# A Nanobody Against an Asgard GRAM Domain-Containing Protein

The target is a GRAM domain-containing protein from the Asgard group: MFKKKSKIILEKFPEEDIIKKQVGANCFGQESKGLRQIRGNGVLILTDEELFFEYWVPEREIHIPIKSINAIEKTKWHLKKTKGRPLLKVNYFNDEGEEDSIAWWVNDVQEWVNVLERKILSS

The starting nanobody, numbered sequentially from its first residue: QVQLQESGGGLVQAGGSLRLSCAASGTTDSINRDGWYRQAPGKERELVAGINKDGTIFYADSVKSRFTISRDNAKNTVYLQMNSLKPEDTAVYYCAAITLRSSLRFYWGQGTQVTVSS

Computed backbone of the complex, before any changes:
Amino acid sequence: MFKKKSKIILEKFPEEDIIKKQVGANCFGQESKGLRQIRGNGVLILTDEELFFEYWVPEREIHIPIKSINAIEKTKWHLKKTKGRPLLKVNYFNDEGEEDSIAWWVNDVQEWVNVLERKILSS
Amino acid sequence: QVQLQESGGGLVQAGGSLRLSCAASGTTDSINRDGWYRQAPGKERELVAGINKDGTIFYADSVKSRFTISRDNAKNTVYLQMNSLKPEDTAVYYCAAITLRSSLRFYWGQGTQVTVSS
């Protein structure tokens, strides 16, 4: 089931536009949406334009323009939740100009940090 | 929190020189790297020169030997001396600071226009 959903999600981007991806990334939620969020799995995709995440269920897209990101962090906790492992956290300005944050569990957090740093600085 | 203020941009003839300044204020002790970046219309922003907290310096190949980055720690100011300017150096120049404590944070100046006329 999730292989088909992940394929559909990945097909939203030309392969040459995908810089890095993580199928099965676990999203801890956006700070702006409060503490009652439930962690959800999905697909995390980095392109030249954005850091994109889509949940497998419900099908909800999160778009973070690279130019909006002002910080990257490795953290063990986000929104009072943890997996006991480092999370990739980004801070960004939303469409209203307010700061927000979001975090994911991904397989190789340091590699995500390195790639994301390069894209932020070149954008 | 860090604030950056660029100055020194302007219009100059090819072969001329300009000196850009980037004054930093706020929690400047957390700055791990300072740098100058530039962006021409329709192009990606590119690193021009960088200086790490330990003093290590980097230059883009396109500006080596013509540009010099330096830092005055007492004034919390980073400079870019630009000599032998060419029309292809025309861009908006941004200073940037990267702080490192628990997170990498990116701070940018407002940008200063450098226009090199032939």

The structures and the verdicts on binding given here were all predicted by computer; none was measured.

## The CDR3 loop

The first mutant carried two CDR3 substitutions, leucine in place of Ile98 and arginine in place of Ser103. Together they were predicted to destabilize the complex severely, so the starting design remained the parent. There, Ile98 packed on the target's Leu121 and Ser103 lay against its Glu73. The model could not place the mutant reliably. Arginine's charge should suit Glu73, so its bulk may have been the problem, though the pair leaves this unresolved.

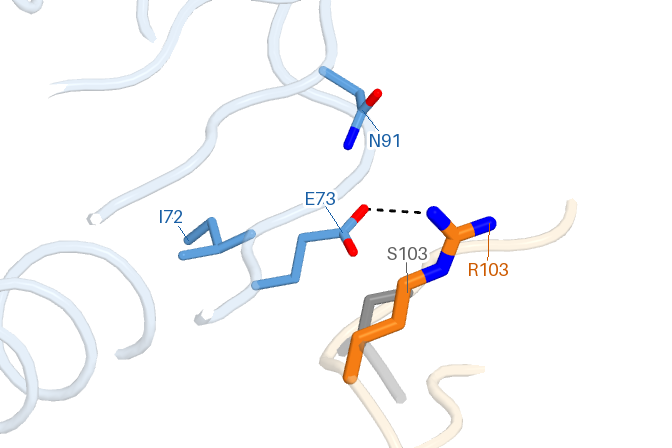
Arginine (orange) in place of Ser103 (gray), with the target's Ile72, Glu73 and Asn91 in blue. These views use one predicted model apiece and draw its polar contacts as dashes; the description keeps to bonds found in a majority of the models.

The second mutant also had leucine in place of Ile98, now with aspartate in place of Ser102, a CDR3 neighbour. This pair was predicted to stabilize the complex, and the mutant became the parent. Leu98 still packed on the target's Leu121, as expected of a side chain equally greasy and equal in size. Ser102 had only grazed Glu73 and Lys74, and Asp102 made no lasting contact. The pose shifted: Arg33 exchanged its salt bridge with Glu117 for a side-chain hydrogen bond to the backbone of Leu121, and Leu100 settled on Glu117. Which substitution helped cannot be told.

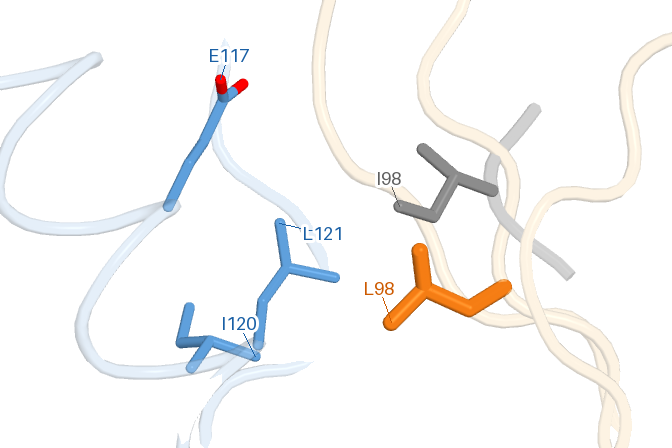
Leucine in place of Ile98, near the target's Glu117, Ile120 and Leu121.

Next came glutamate in place of Leu104 and leucine in place of Phe106, both in CDR3. The mutant was far less likely to bind, by the model, and the parent stayed. In the parent, both residues paired backbone to backbone with the target, Leu104 with Ile72 and Phe106 with Asn70, while their side chains packed on Ile120. Leu104 also lay against Glu117. No trustworthy pose survived the change. Glutamate would bring a negative charge towards Glu117, a plausible cause, but the shared blame cannot be divided.

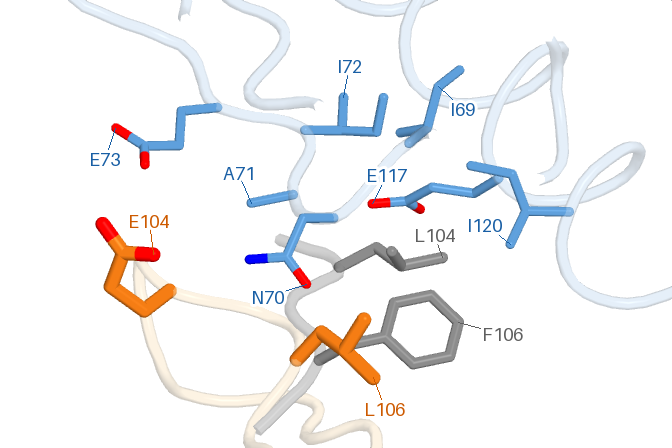
Glutamate in place of Leu104 and leucine in place of Phe106, laid onto the earlier design's pose, with the target's Ile69, Asn70, Ala71, Ile72, Glu73, Glu117 and Ile120.

## CDR2, CDR1 and the middle of CDR3

Lysine in place of Phe58, in CDR2, left predicted binding essentially unchanged, and the parent was kept. Phe58 had no lasting contact with the target in that pose, and Lys58 merely brushed Ser123. With so little at stake on either side, a neutral result is unsurprising.

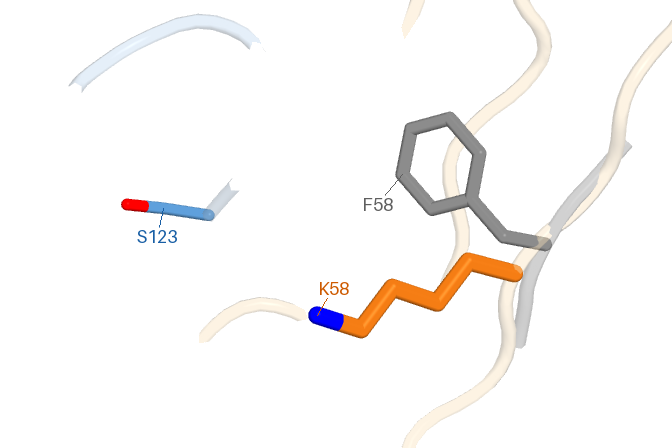
Lysine in place of Phe58, near the target's Ser123.

Another mutant combined phenylalanine in place of Arg33, in CDR1, with tryptophan in place of Ser103, in CDR3. The predicted effect was strongly negative, and the parent held. Arg33 had packed on the target's Leu121 and hydrogen-bonded through its side chain to that residue's backbone; Ser103 had made a similar bond to the backbone of Ile72. The mutant had no dependable pose. A phenylalanine side chain cannot form such a hydrogen bond, and tryptophan is much larger than serine. Either could have done the harm.

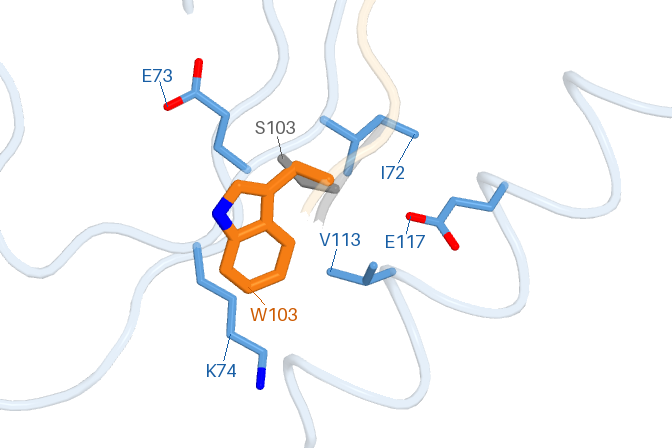
Tryptophan in place of Ser103, with the target's Ile72, Glu73, Lys74, Val113 and Glu117.

Methionine in place of Asp34, in CDR1, was expected to help, and this mutant became the new parent. Neither side chain reached the target steadily. Elsewhere, Phe58 now packed on Ser122 and Leu100 on Leu121, while Arg33 lost its packing on Leu121 and Ser103 its hydrogen bond to Ile72. With contacts both won and lost, the interface does not explain the gain.

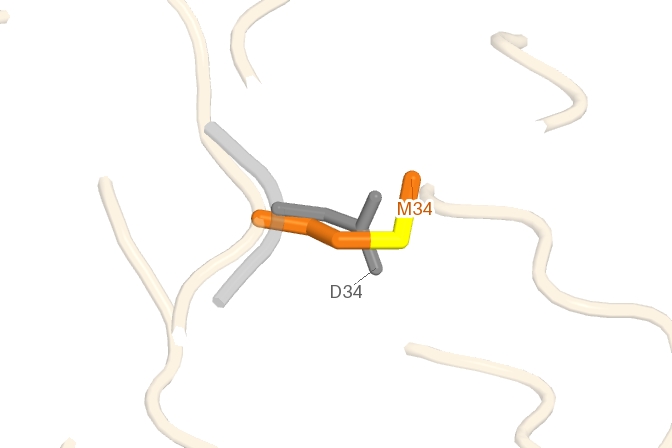
Methionine in place of Asp34, with no target residue close enough to be drawn.

## CDR3 at Leu98 and CDR1 at Asp29

Isoleucine in place of Leu98 restored the original CDR3 residue within the improved parent. The modelled interface deteriorated, so Leu98 was retained. Oddly, Ile98 packed on the target's Leu121, which Leu98 had only lightly touched, and Ser103 and Leu104 regained hydrogen bonds to Ile72 and Glu117. Phe58 lost its packing on Ser122. The two side chains differ only in branching, so shape may matter here, but the contacts alone would not have foretold the result.

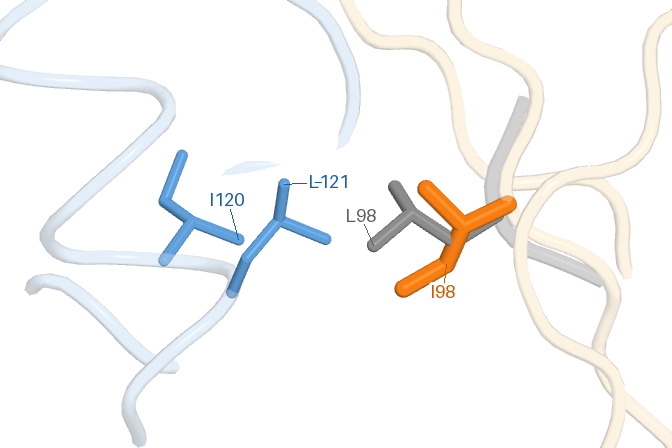
Isoleucine in place of Leu98, near the target's Ile120 and Leu121.

Phenylalanine in place of Asp29, in CDR1, was likewise predicted to destabilize the complex, and the parent stood. Residue 29 made no steady contact before or after. Arg33 regained its packing on Leu121, and Ser103 and Leu104 their hydrogen bonds, while Phe58 again left Ser122. These changes do not account for the loss.

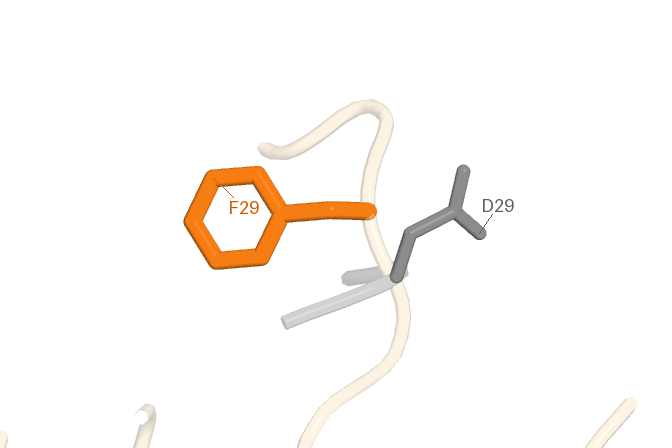
Phenylalanine in place of Asp29, with no target residue close enough to be drawn.

## CDR3 along the target's strand

Histidine in place of Leu104 was paired with threonine in place of Phe106. This mutant was much less likely to bind, by the model, and was not carried forward. The parent's Leu104 packed on the target's Ile72, Glu117 and Ile120, and Phe106 on Asn70 and Ile120, each also holding its backbone pairing with the strand. The model found no pose it could stand behind for the mutant. Both replacements are more polar, which probably suits Ile120 poorly, though their effects remain entangled.

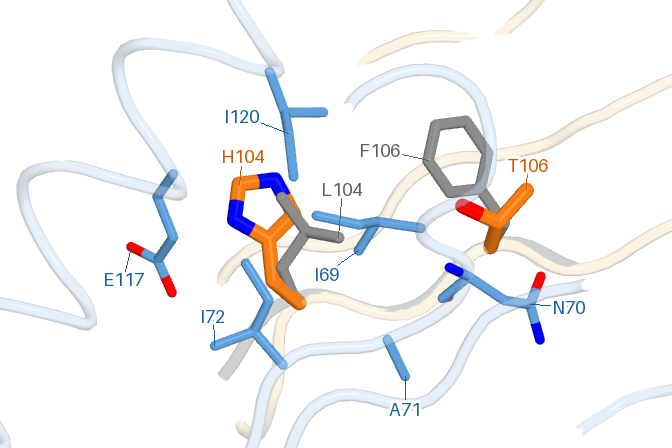
Histidine in place of Leu104 and threonine in place of Phe106, laid onto the earlier design's pose, with the target's Ile69, Asn70, Ala71, Ile72, Glu117 and Ile120.

Tyrosine in place of Arg105, also in CDR3, was expected to hurt binding, so the parent kept its arginine. Arg105 packed on the target's Ala71 and formed a salt bridge with Glu73. Tyr105 packed on both residues and hydrogen-bonded to Glu73, but being neutral it could not replace the attraction between opposite charges, a likely reason for the decline.

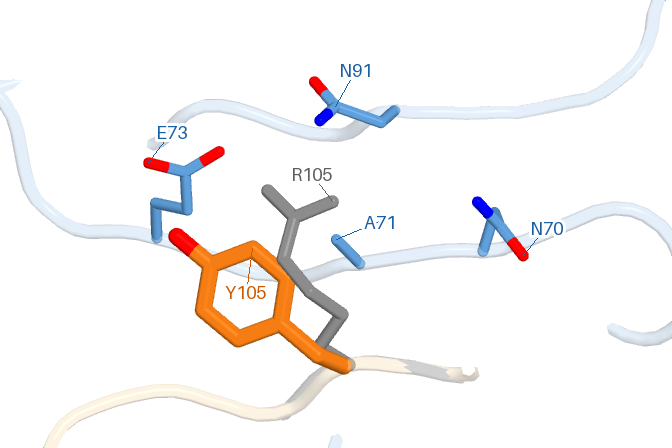
Tyrosine in place of Arg105, with the target's Asn70, Ala71, Glu73 and Asn91.

## CDR2 beside the C-terminal helix

Aspartate in place of Asn52, in CDR2, had a negative predicted effect, leaving the parent in place. Asn52 had lightly touched the target's Leu121, and Asp52 lost even that. Phe58 also came away from Ser122, although Ser103 and Leu104 regained hydrogen bonds. The two side chains are nearly the same size, so the added negative charge is the likelier culprit.

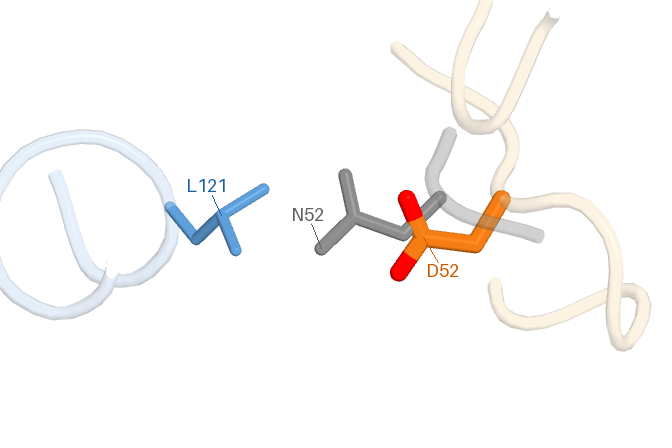
Aspartate in place of Asn52, near the target's Leu121.

Tyrosine in place of Phe58 was also less likely to bind, by the model, and the parent was unchanged. Phe58 packed on the target's Ser122; Tyr58 packed on Ser123 instead, while Arg33 gained packing on Leu121. The substitution adds only a hydroxyl group, whose polarity may have disturbed the earlier fit.

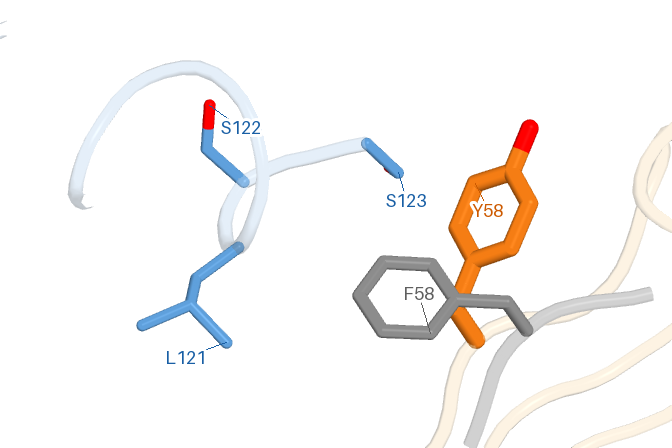
Tyrosine in place of Phe58, with the target's Leu121, Ser122 and Ser123.

## Further positions in CDR3 and CDR1

Serine in place of Arg101, in CDR3, improved the modelled interface, and this mutant became the parent. Neither residue had a steady contact with the target, and no change in contacts elsewhere stood out. The reason for the gain stays open.

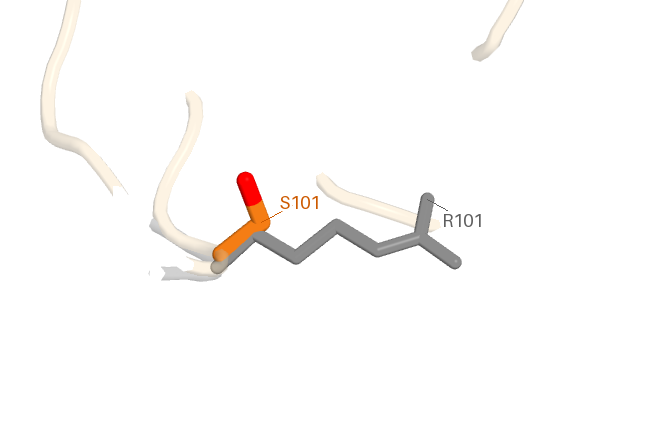
Serine in place of Arg101, with no target residue close enough to be drawn.

Threonine in place of Arg33, this time as a lone CDR1 substitution, was predicted to destabilize the complex drastically, and the parent survived. Arg33's side chain had hydrogen-bonded to the backbone of the target's Ile120 and Leu121. With threonine, no convincing pose emerged. Threonine can form hydrogen bonds, but it is much shorter, and probably could not take over arginine's role.

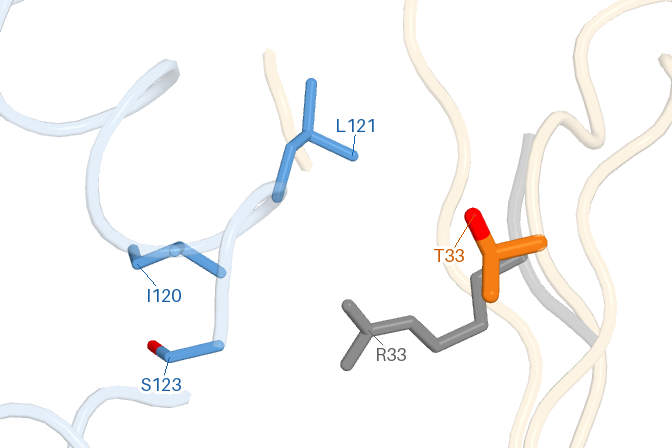
Threonine in place of Arg33, laid onto the earlier design's pose, with the target's Ile120, Leu121 and Ser123.

Arginine in place of Phe106, alone in CDR3, was expected to hurt binding badly, and the parent was retained. Arg106 kept the backbone pairing with the target's Asn70, still packed on that residue, and added a side-chain hydrogen bond to the backbone of Ile69. What disappeared was the packing on Ile120. Losing a greasy aromatic ring there plausibly outweighed the new bond.

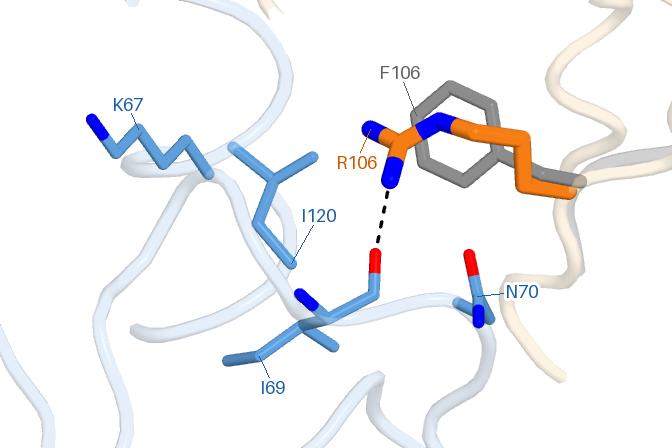
Arginine in place of Phe106, with the target's Lys67, Ile69, Asn70 and Ile120.

Tyrosine in place of Asn52, back in CDR2, made the modelled interface worse, and the parent was kept. Tyr52 preserved the side-chain hydrogen bond to the backbone of Leu121. Around it, however, Arg33 lost its bond to Ile120, Arg45 its packing on Phe93, and Phe58 its packing on Ser122. Tyrosine's greater bulk may have displaced these neighbours.

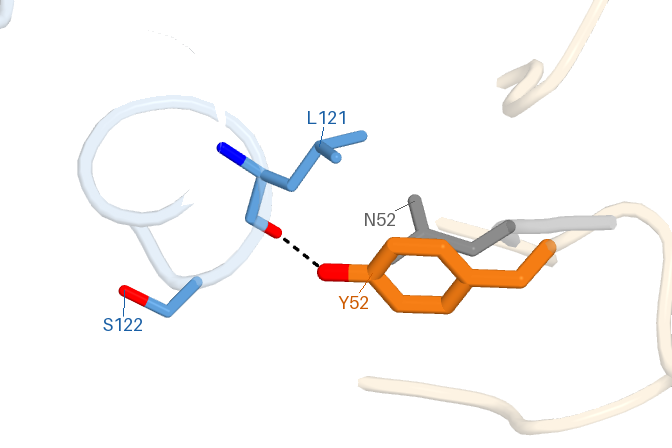
Tyrosine in place of Asn52, near the target's Leu121 and Ser122.

## The assembled interface

The best design was therefore the parent created by serine at position 101. It differed from the start by Met34, Leu98, Ser101 and Asp102, and was predicted to bind far better: QVQLQESGGGLVQAGGSLRLSCAASGTTDSINRMGWYRQAPGKERELVAGINKDGTIFYADSVKSRFTISRDNAKNTVYLQMNSLKPEDTAVYYCAALTLSDSLRFYWGQGTQVTVSS

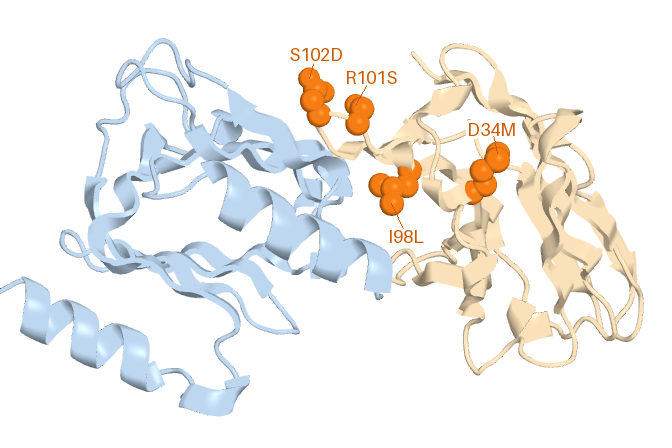
The whole complex, with the target in pale blue, the nanobody in pale orange, and the side chains that differ from the start as orange spheres.

## What this target wants from a binder

The predictions favor a CDR3 that pairs with the target's strand at Asn70 and Ile72 while placing greasy side chains against its C-terminal helix. Phe106 is the clearest case: arginine alone was very costly even with the backbone pairing intact. Leucine suits position 104, but its replacements were tried only alongside changes at 106. Leucine is also preferred to isoleucine at 98.

Polar anchors matter as well. Arg33 should stay long and able to hydrogen-bond to the helix backbone, and Arg105 should keep its positive charge facing Glu73. Asn52 is best left alone, since both a charge and a bulky ring were unfavorable. Phe58 is preferred to tyrosine, although lysine was neutral in an earlier parent. Large side chains at 103 look risky, but they were tested only in pairs.

Positions without direct contact still count: Met34 and Ser101 were favored and Phe29 was not, for reasons the contacts do not reveal. Asp102 was never tested alone, so its own value is unknown.